# Minibinder contacts on a RES family NAD+ phosphorylase

This site on a RES family NAD+ phosphorylase from Synechococcales poses a mixed chemical problem. Leucine, valine, isoleucine and proline offer nonpolar surface, but many lie in loops, beside acidic side chains and exposed backbone groups. A binder has to cover the greasy patches while accommodating their polar neighbors.

Target sequence: MRAWRLSKARYAGDLTGQGAAREGQRWNQPGQRAVYLGLTPEITVLEVLVHLNGVLTAPLVLSAYEVPDRSDLITKADPAALPEGWDAIPHGQASAAFGGDWLREGQQLGLVLPSVVVPQARNLLLNPLHPAMEQVALVHQEPFQLDTRLA

Starting binder, a helical design of 68 residues: SERFFRGIRKRTAVLALMLGETEDSLQRIKAFRAEHLARLEATPPEDRQEAFYAFLRALRDFSRELGQ

All structures and binding effects here are computed predictions that experiments would have to confirm. Each trial makes one swap in the parent, meaning the best design so far, and is judged against it.

## Around the target's L49, I89 and N53

Swapping K to N at position 10, in binder helix 1, leaves predicted affinity about the same. Both side chains rest against the target's L49 and L146, so lysine's charge and length appear dispensable here. The parent keeps K10.

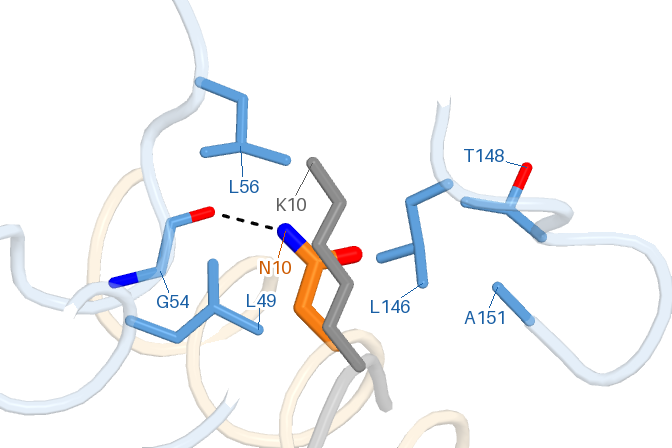
K to N at position 10 near the target's L49 and L146, with the old side chain gray, the new one orange and target residues blue. Here and below, any dashes link polar atoms that lie close in one sampled model; a bond that most other predictions lack is treated as absent in the text.

With L to K at position 56, in helix 3, the design is a poorer predicted binder. Leucine lies against the target's I89, while the lysine variant cannot be placed reliably. A charged group probably suits this nonpolar contact badly, and L56 stays.

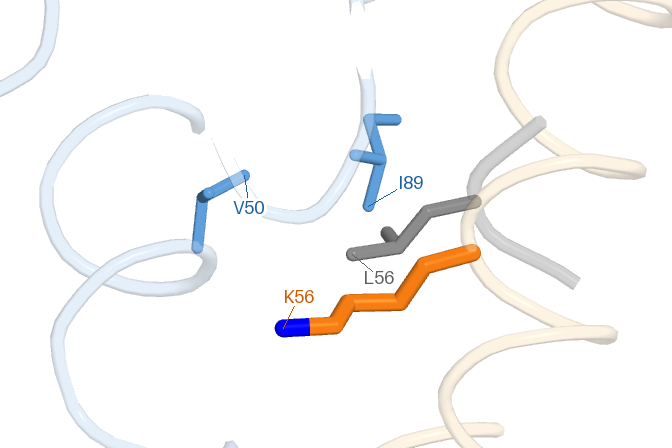
L to K at position 56, with the target's V50 and I89.

The swap R to T at position 3, in helix 1, makes little difference to predicted affinity. Arginine has no consistent partner in this parent. Threonine touches the target's N53, and binder R60 picks up the target's V117, but these added contacts bring no clear benefit. The swap is not kept.

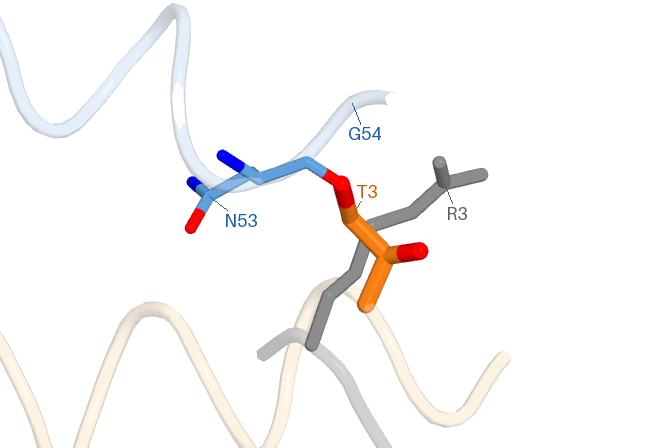
R to T at position 3, with the target's N53 and G54.

## Helix 3 and the target's loops

Predicted affinity is essentially unchanged by R to K at position 64. Arginine leans on the target's P119, and lysine preserves the positive charge. The variant's modelled pose is uncertain, so it is unclear whether the contact survives. R64 remains.

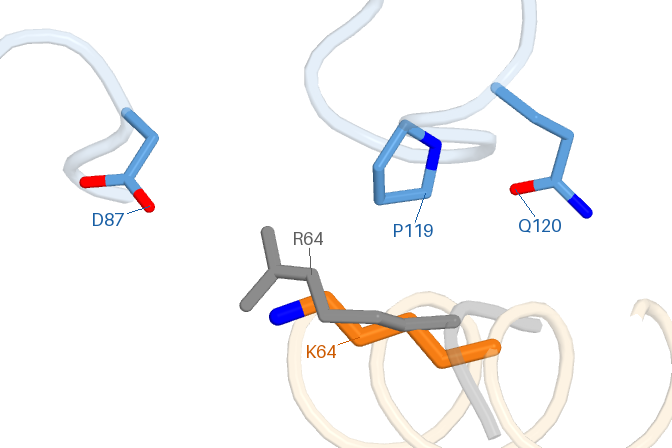
R to K at position 64, with the target's D87, P119 and Q120.

Changing Y to M at position 53 gives a comparable predicted binder. The tyrosine covers the target's I89 and P90. Methionine might supply similar nonpolar surface, but without a dependable pose for the variant this is conjecture. The parent retains Y53.

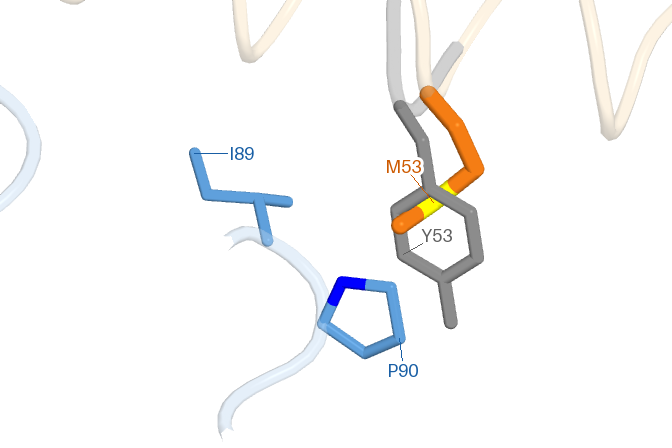
Y to M at position 53, with the target's I89 and P90.

The swap L to H at position 59 is expected to reduce affinity. Leucine meets the target's V117, an aliphatic pairing, and the histidine variant has no well-defined placement. A flat, polar ring is probably a poor substitute against valine, so L59 stays.

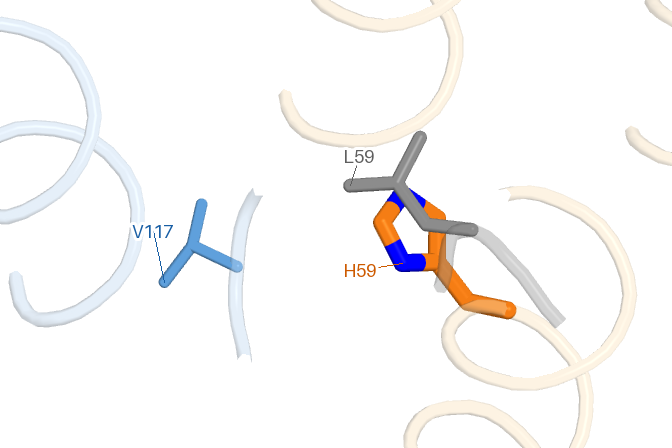
L to H at position 59, with the target's V117.

Predicted affinity is lower with R to V at position 57. Arginine both rests on the target's I89 and hydrogen bonds to its backbone. The variant's pose is unresolved, but valine's short side chain cannot donate a hydrogen bond and is less favorable in a helix. Either could explain the loss, and R57 is retained.

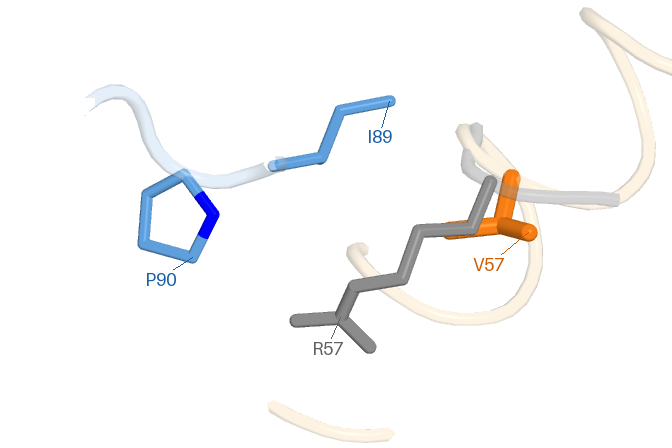
R to V at position 57, with the target's I89 and P90.

## Around the target's V118, I89 and L52

With L to F at position 19, in helix 1, the design is expected to be a stronger binder. Leucine makes no lasting contact with the target, whereas phenylalanine reaches its V118. Binder R60 also gains contacts with the target's V117 and P119. The larger ring plausibly extends nonpolar coverage and helps seat the binder against this loop. The F19 design becomes the parent.

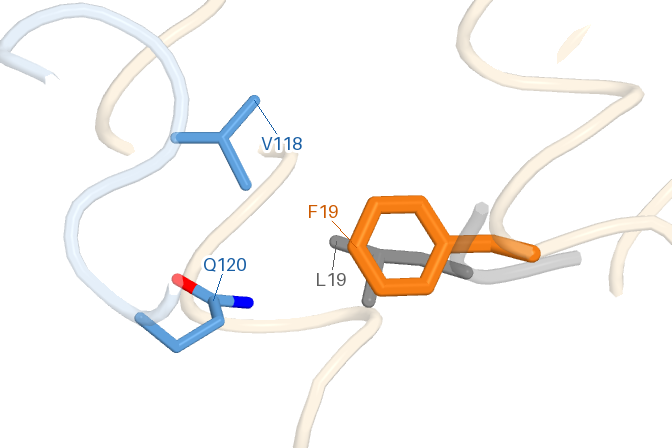
L to F at position 19, with the target's V118 and Q120.

Swapping L to I at position 56 has no clear effect on predicted affinity. Isoleucine preserves the contact with the target's I89, although binder R3 loses one with the target's L52. Taken with the lysine trial, this suggests that nonpolar character matters more here than exact branching. L56 is kept.

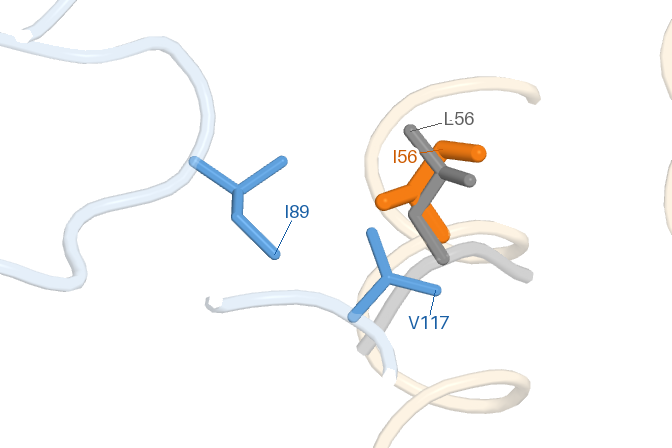
L to I at position 56, with the target's I89 and V117.

Predicted affinity is higher after F to Y at position 4, in helix 1. Phenylalanine only grazes the target's L52, and tyrosine has no stable target contact, so the local contacts do not explain the gain. Farther along the helix, binder K10 and A13 now meet the target's T148, and binder V14 meets its L146. A small shift in how the helix sits may be responsible. Y4 joins F19 in the parent.

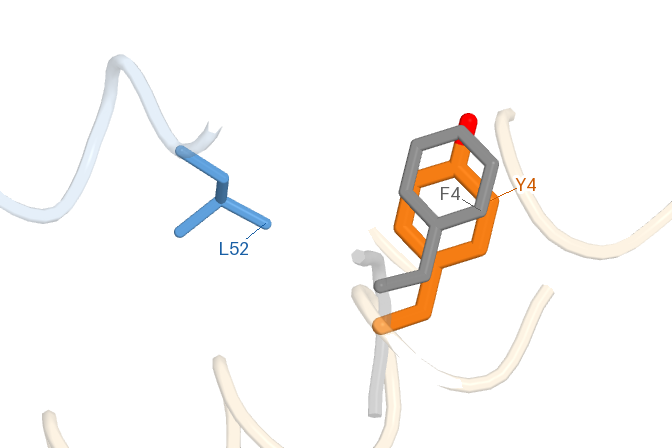
F to Y at position 4, with the target's L52.

## The target's loop from L146 to A151

The swap L to F at position 26, in helix 2, gives a much poorer predicted binder. Leucine only brushes the target's A151, and the variant has no trustworthy pose. So marginal a contact does not account for so large a loss. The ring may crowd the loop or disturb the binder's own helix packing. L26 stays.

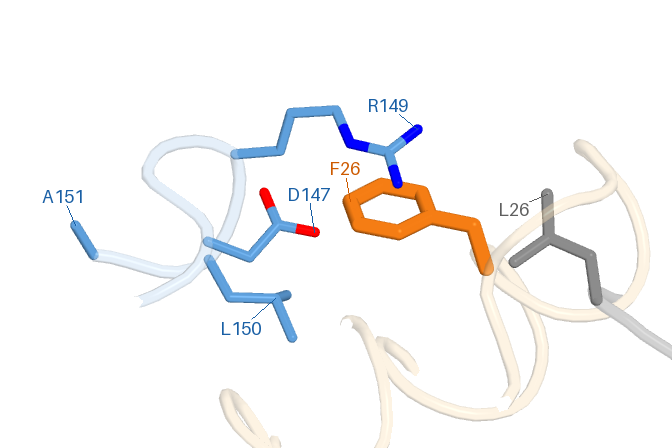
L to F at position 26, with the target's R149, L150 and A151.

Replacing K with F at position 30, also in helix 2, is expected to reduce affinity sharply. Lysine lies along the target's L150 and A151 and hydrogen bonds to the A151 backbone. The variant's placement is uncertain, but a rigid ring cannot offer lysine's combination of a flexible chain and a polar tip, which likely matters here. The parent keeps K30.

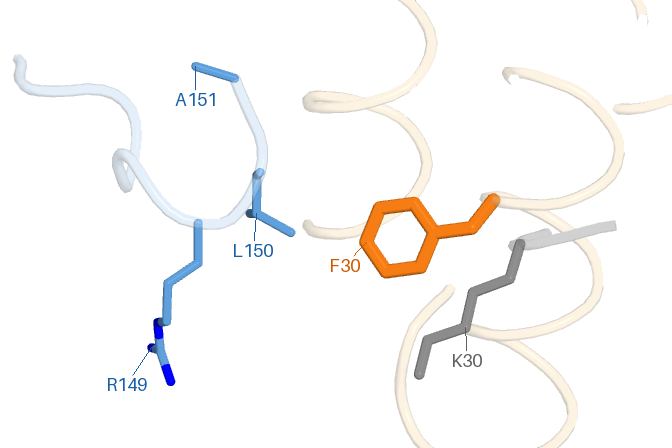
K to F at position 30, with the target's R149, L150 and A151.

With A to L at position 13, in helix 1, the design is expected to be a far weaker binder. Alanine's methyl group sits against the target's T148, and no convincing pose emerges with leucine. The likely reading is that the helix approaches this loop too closely to admit a bulky side chain. A13 remains.

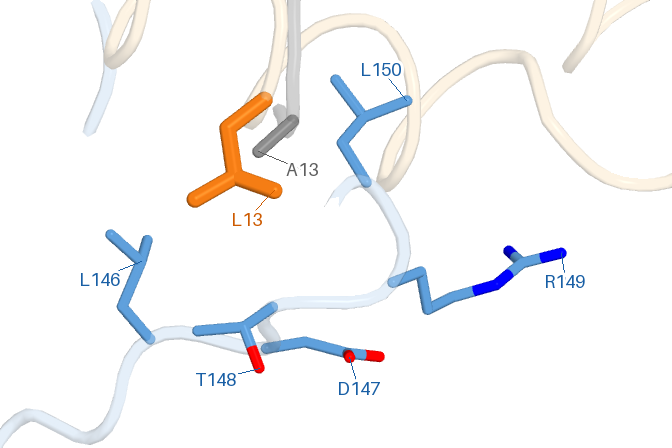
A to L at position 13, with the target's L146, T148 and L150.

## The target's L46 to G54 stretch and P119

Predicted affinity is much higher with R to M at position 11, in helix 1. Arginine contacts the target's L46, L49 and V50 and hydrogen bonds to the L49 backbone. Methionine keeps only the contacts with L46 and L49, and binder K10 loses the target's T148. However, helix 3 gains contacts: binder F52 meets the target's N53 and G54, and binder L56 reaches its V50.

Removing a charge from this greasy patch, and perhaps making room for helix 3, seems to outweigh the lost hydrogen bond. M11 is carried forward with Y4 and F19.

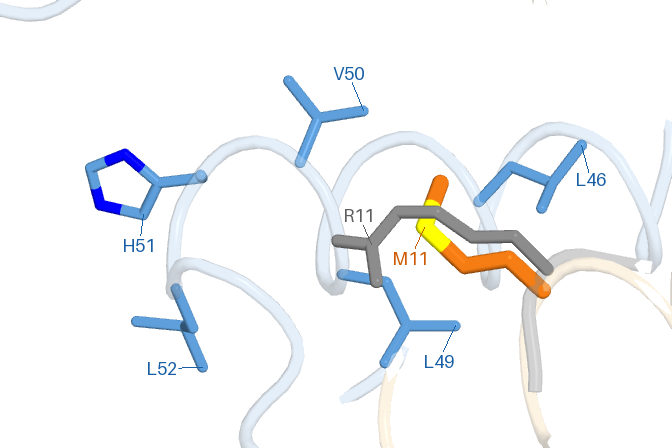
R to M at position 11, with the target's L46, L49 and V50.

Changing F to Y at position 52, in helix 3, leaves predicted affinity roughly level. Phenylalanine touches the target's N53 and G54, while tyrosine retains only N53. Binder M11 gains the target's V50 as binder V14 loses its L46. These changes may offset one another, and F52 is kept.

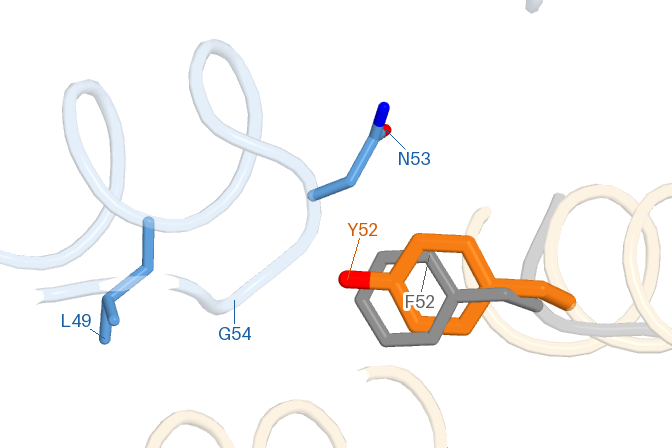
F to Y at position 52, with the target's L49, N53 and G54.

The swap R to L at position 64 yields a similar predicted binder. In this parent, arginine only skims the target's P119 and Q120. Leucine settles against P119 with no evident benefit. Since lysine also makes little difference, this position appears peripheral. R64 stays.

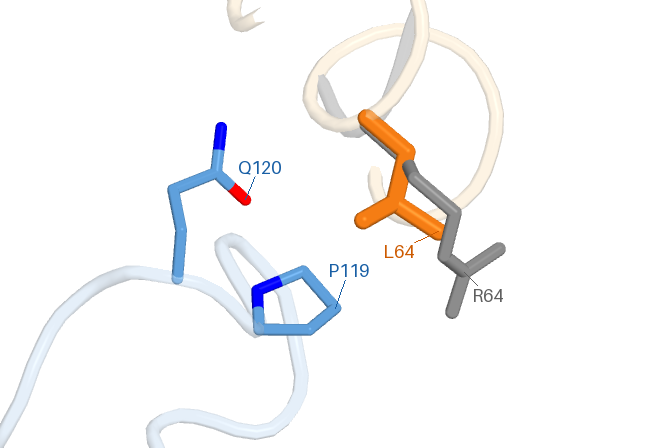
R to L at position 64, with the target's P119 and Q120.

## The whole interface

The best design carries F to Y at position 4, R to M at position 11 and L to F at position 19, all in helix 1. It is a far better predicted binder than the start, and its interface is modelled with confidence.

Final binder: SERYFRGIRKMTAVLALMFGETEDSLQRIKAFRAEHLARLEATPPEDRQEAFYAFLRALRDFSRELGQ

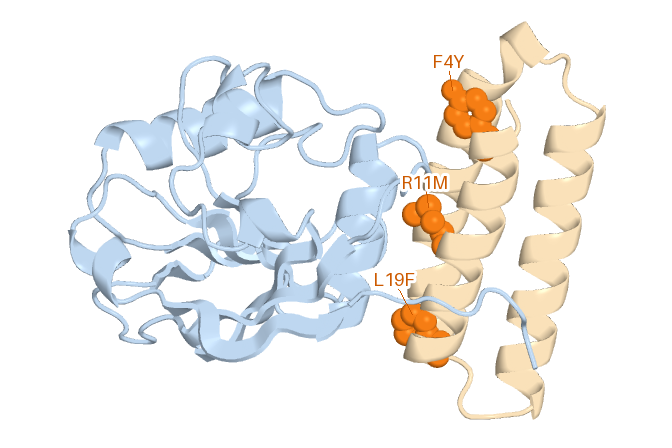
The final complex, with the target pale blue, the binder pale orange and the side chains that differ from the start as orange spheres.

The predictions favor nonpolar side chains over the target's greasy patches: binder M11 on the target's L46 and L49, F19 on V118, leucine or isoleucine at position 56 on I89, and L59 on V117. Binder V14, M18 and F52 extend this coverage. Tyrosine is favored at position 4, apparently indirectly.

Along the loops, they favor long side chains that can reach the target's backbone: binder K30 to L150 and A151, and R57 to I89. The model also has binder R60 in a salt bridge with the target's D87, and binder R33 and S63 hydrogen bonding to the backbone of its T148 and V117 respectively, though no trial varies these three.

Binder positions 3, 10, 52, 53 and 64 tolerate the swaps tried. The predictions argue against charge at positions 11 and 56, histidine at 59, nonpolar replacements for the hydrogen bond donors at 30 and 57, and extra bulk at 13 and 26, beside the target's L146 to A151 loop.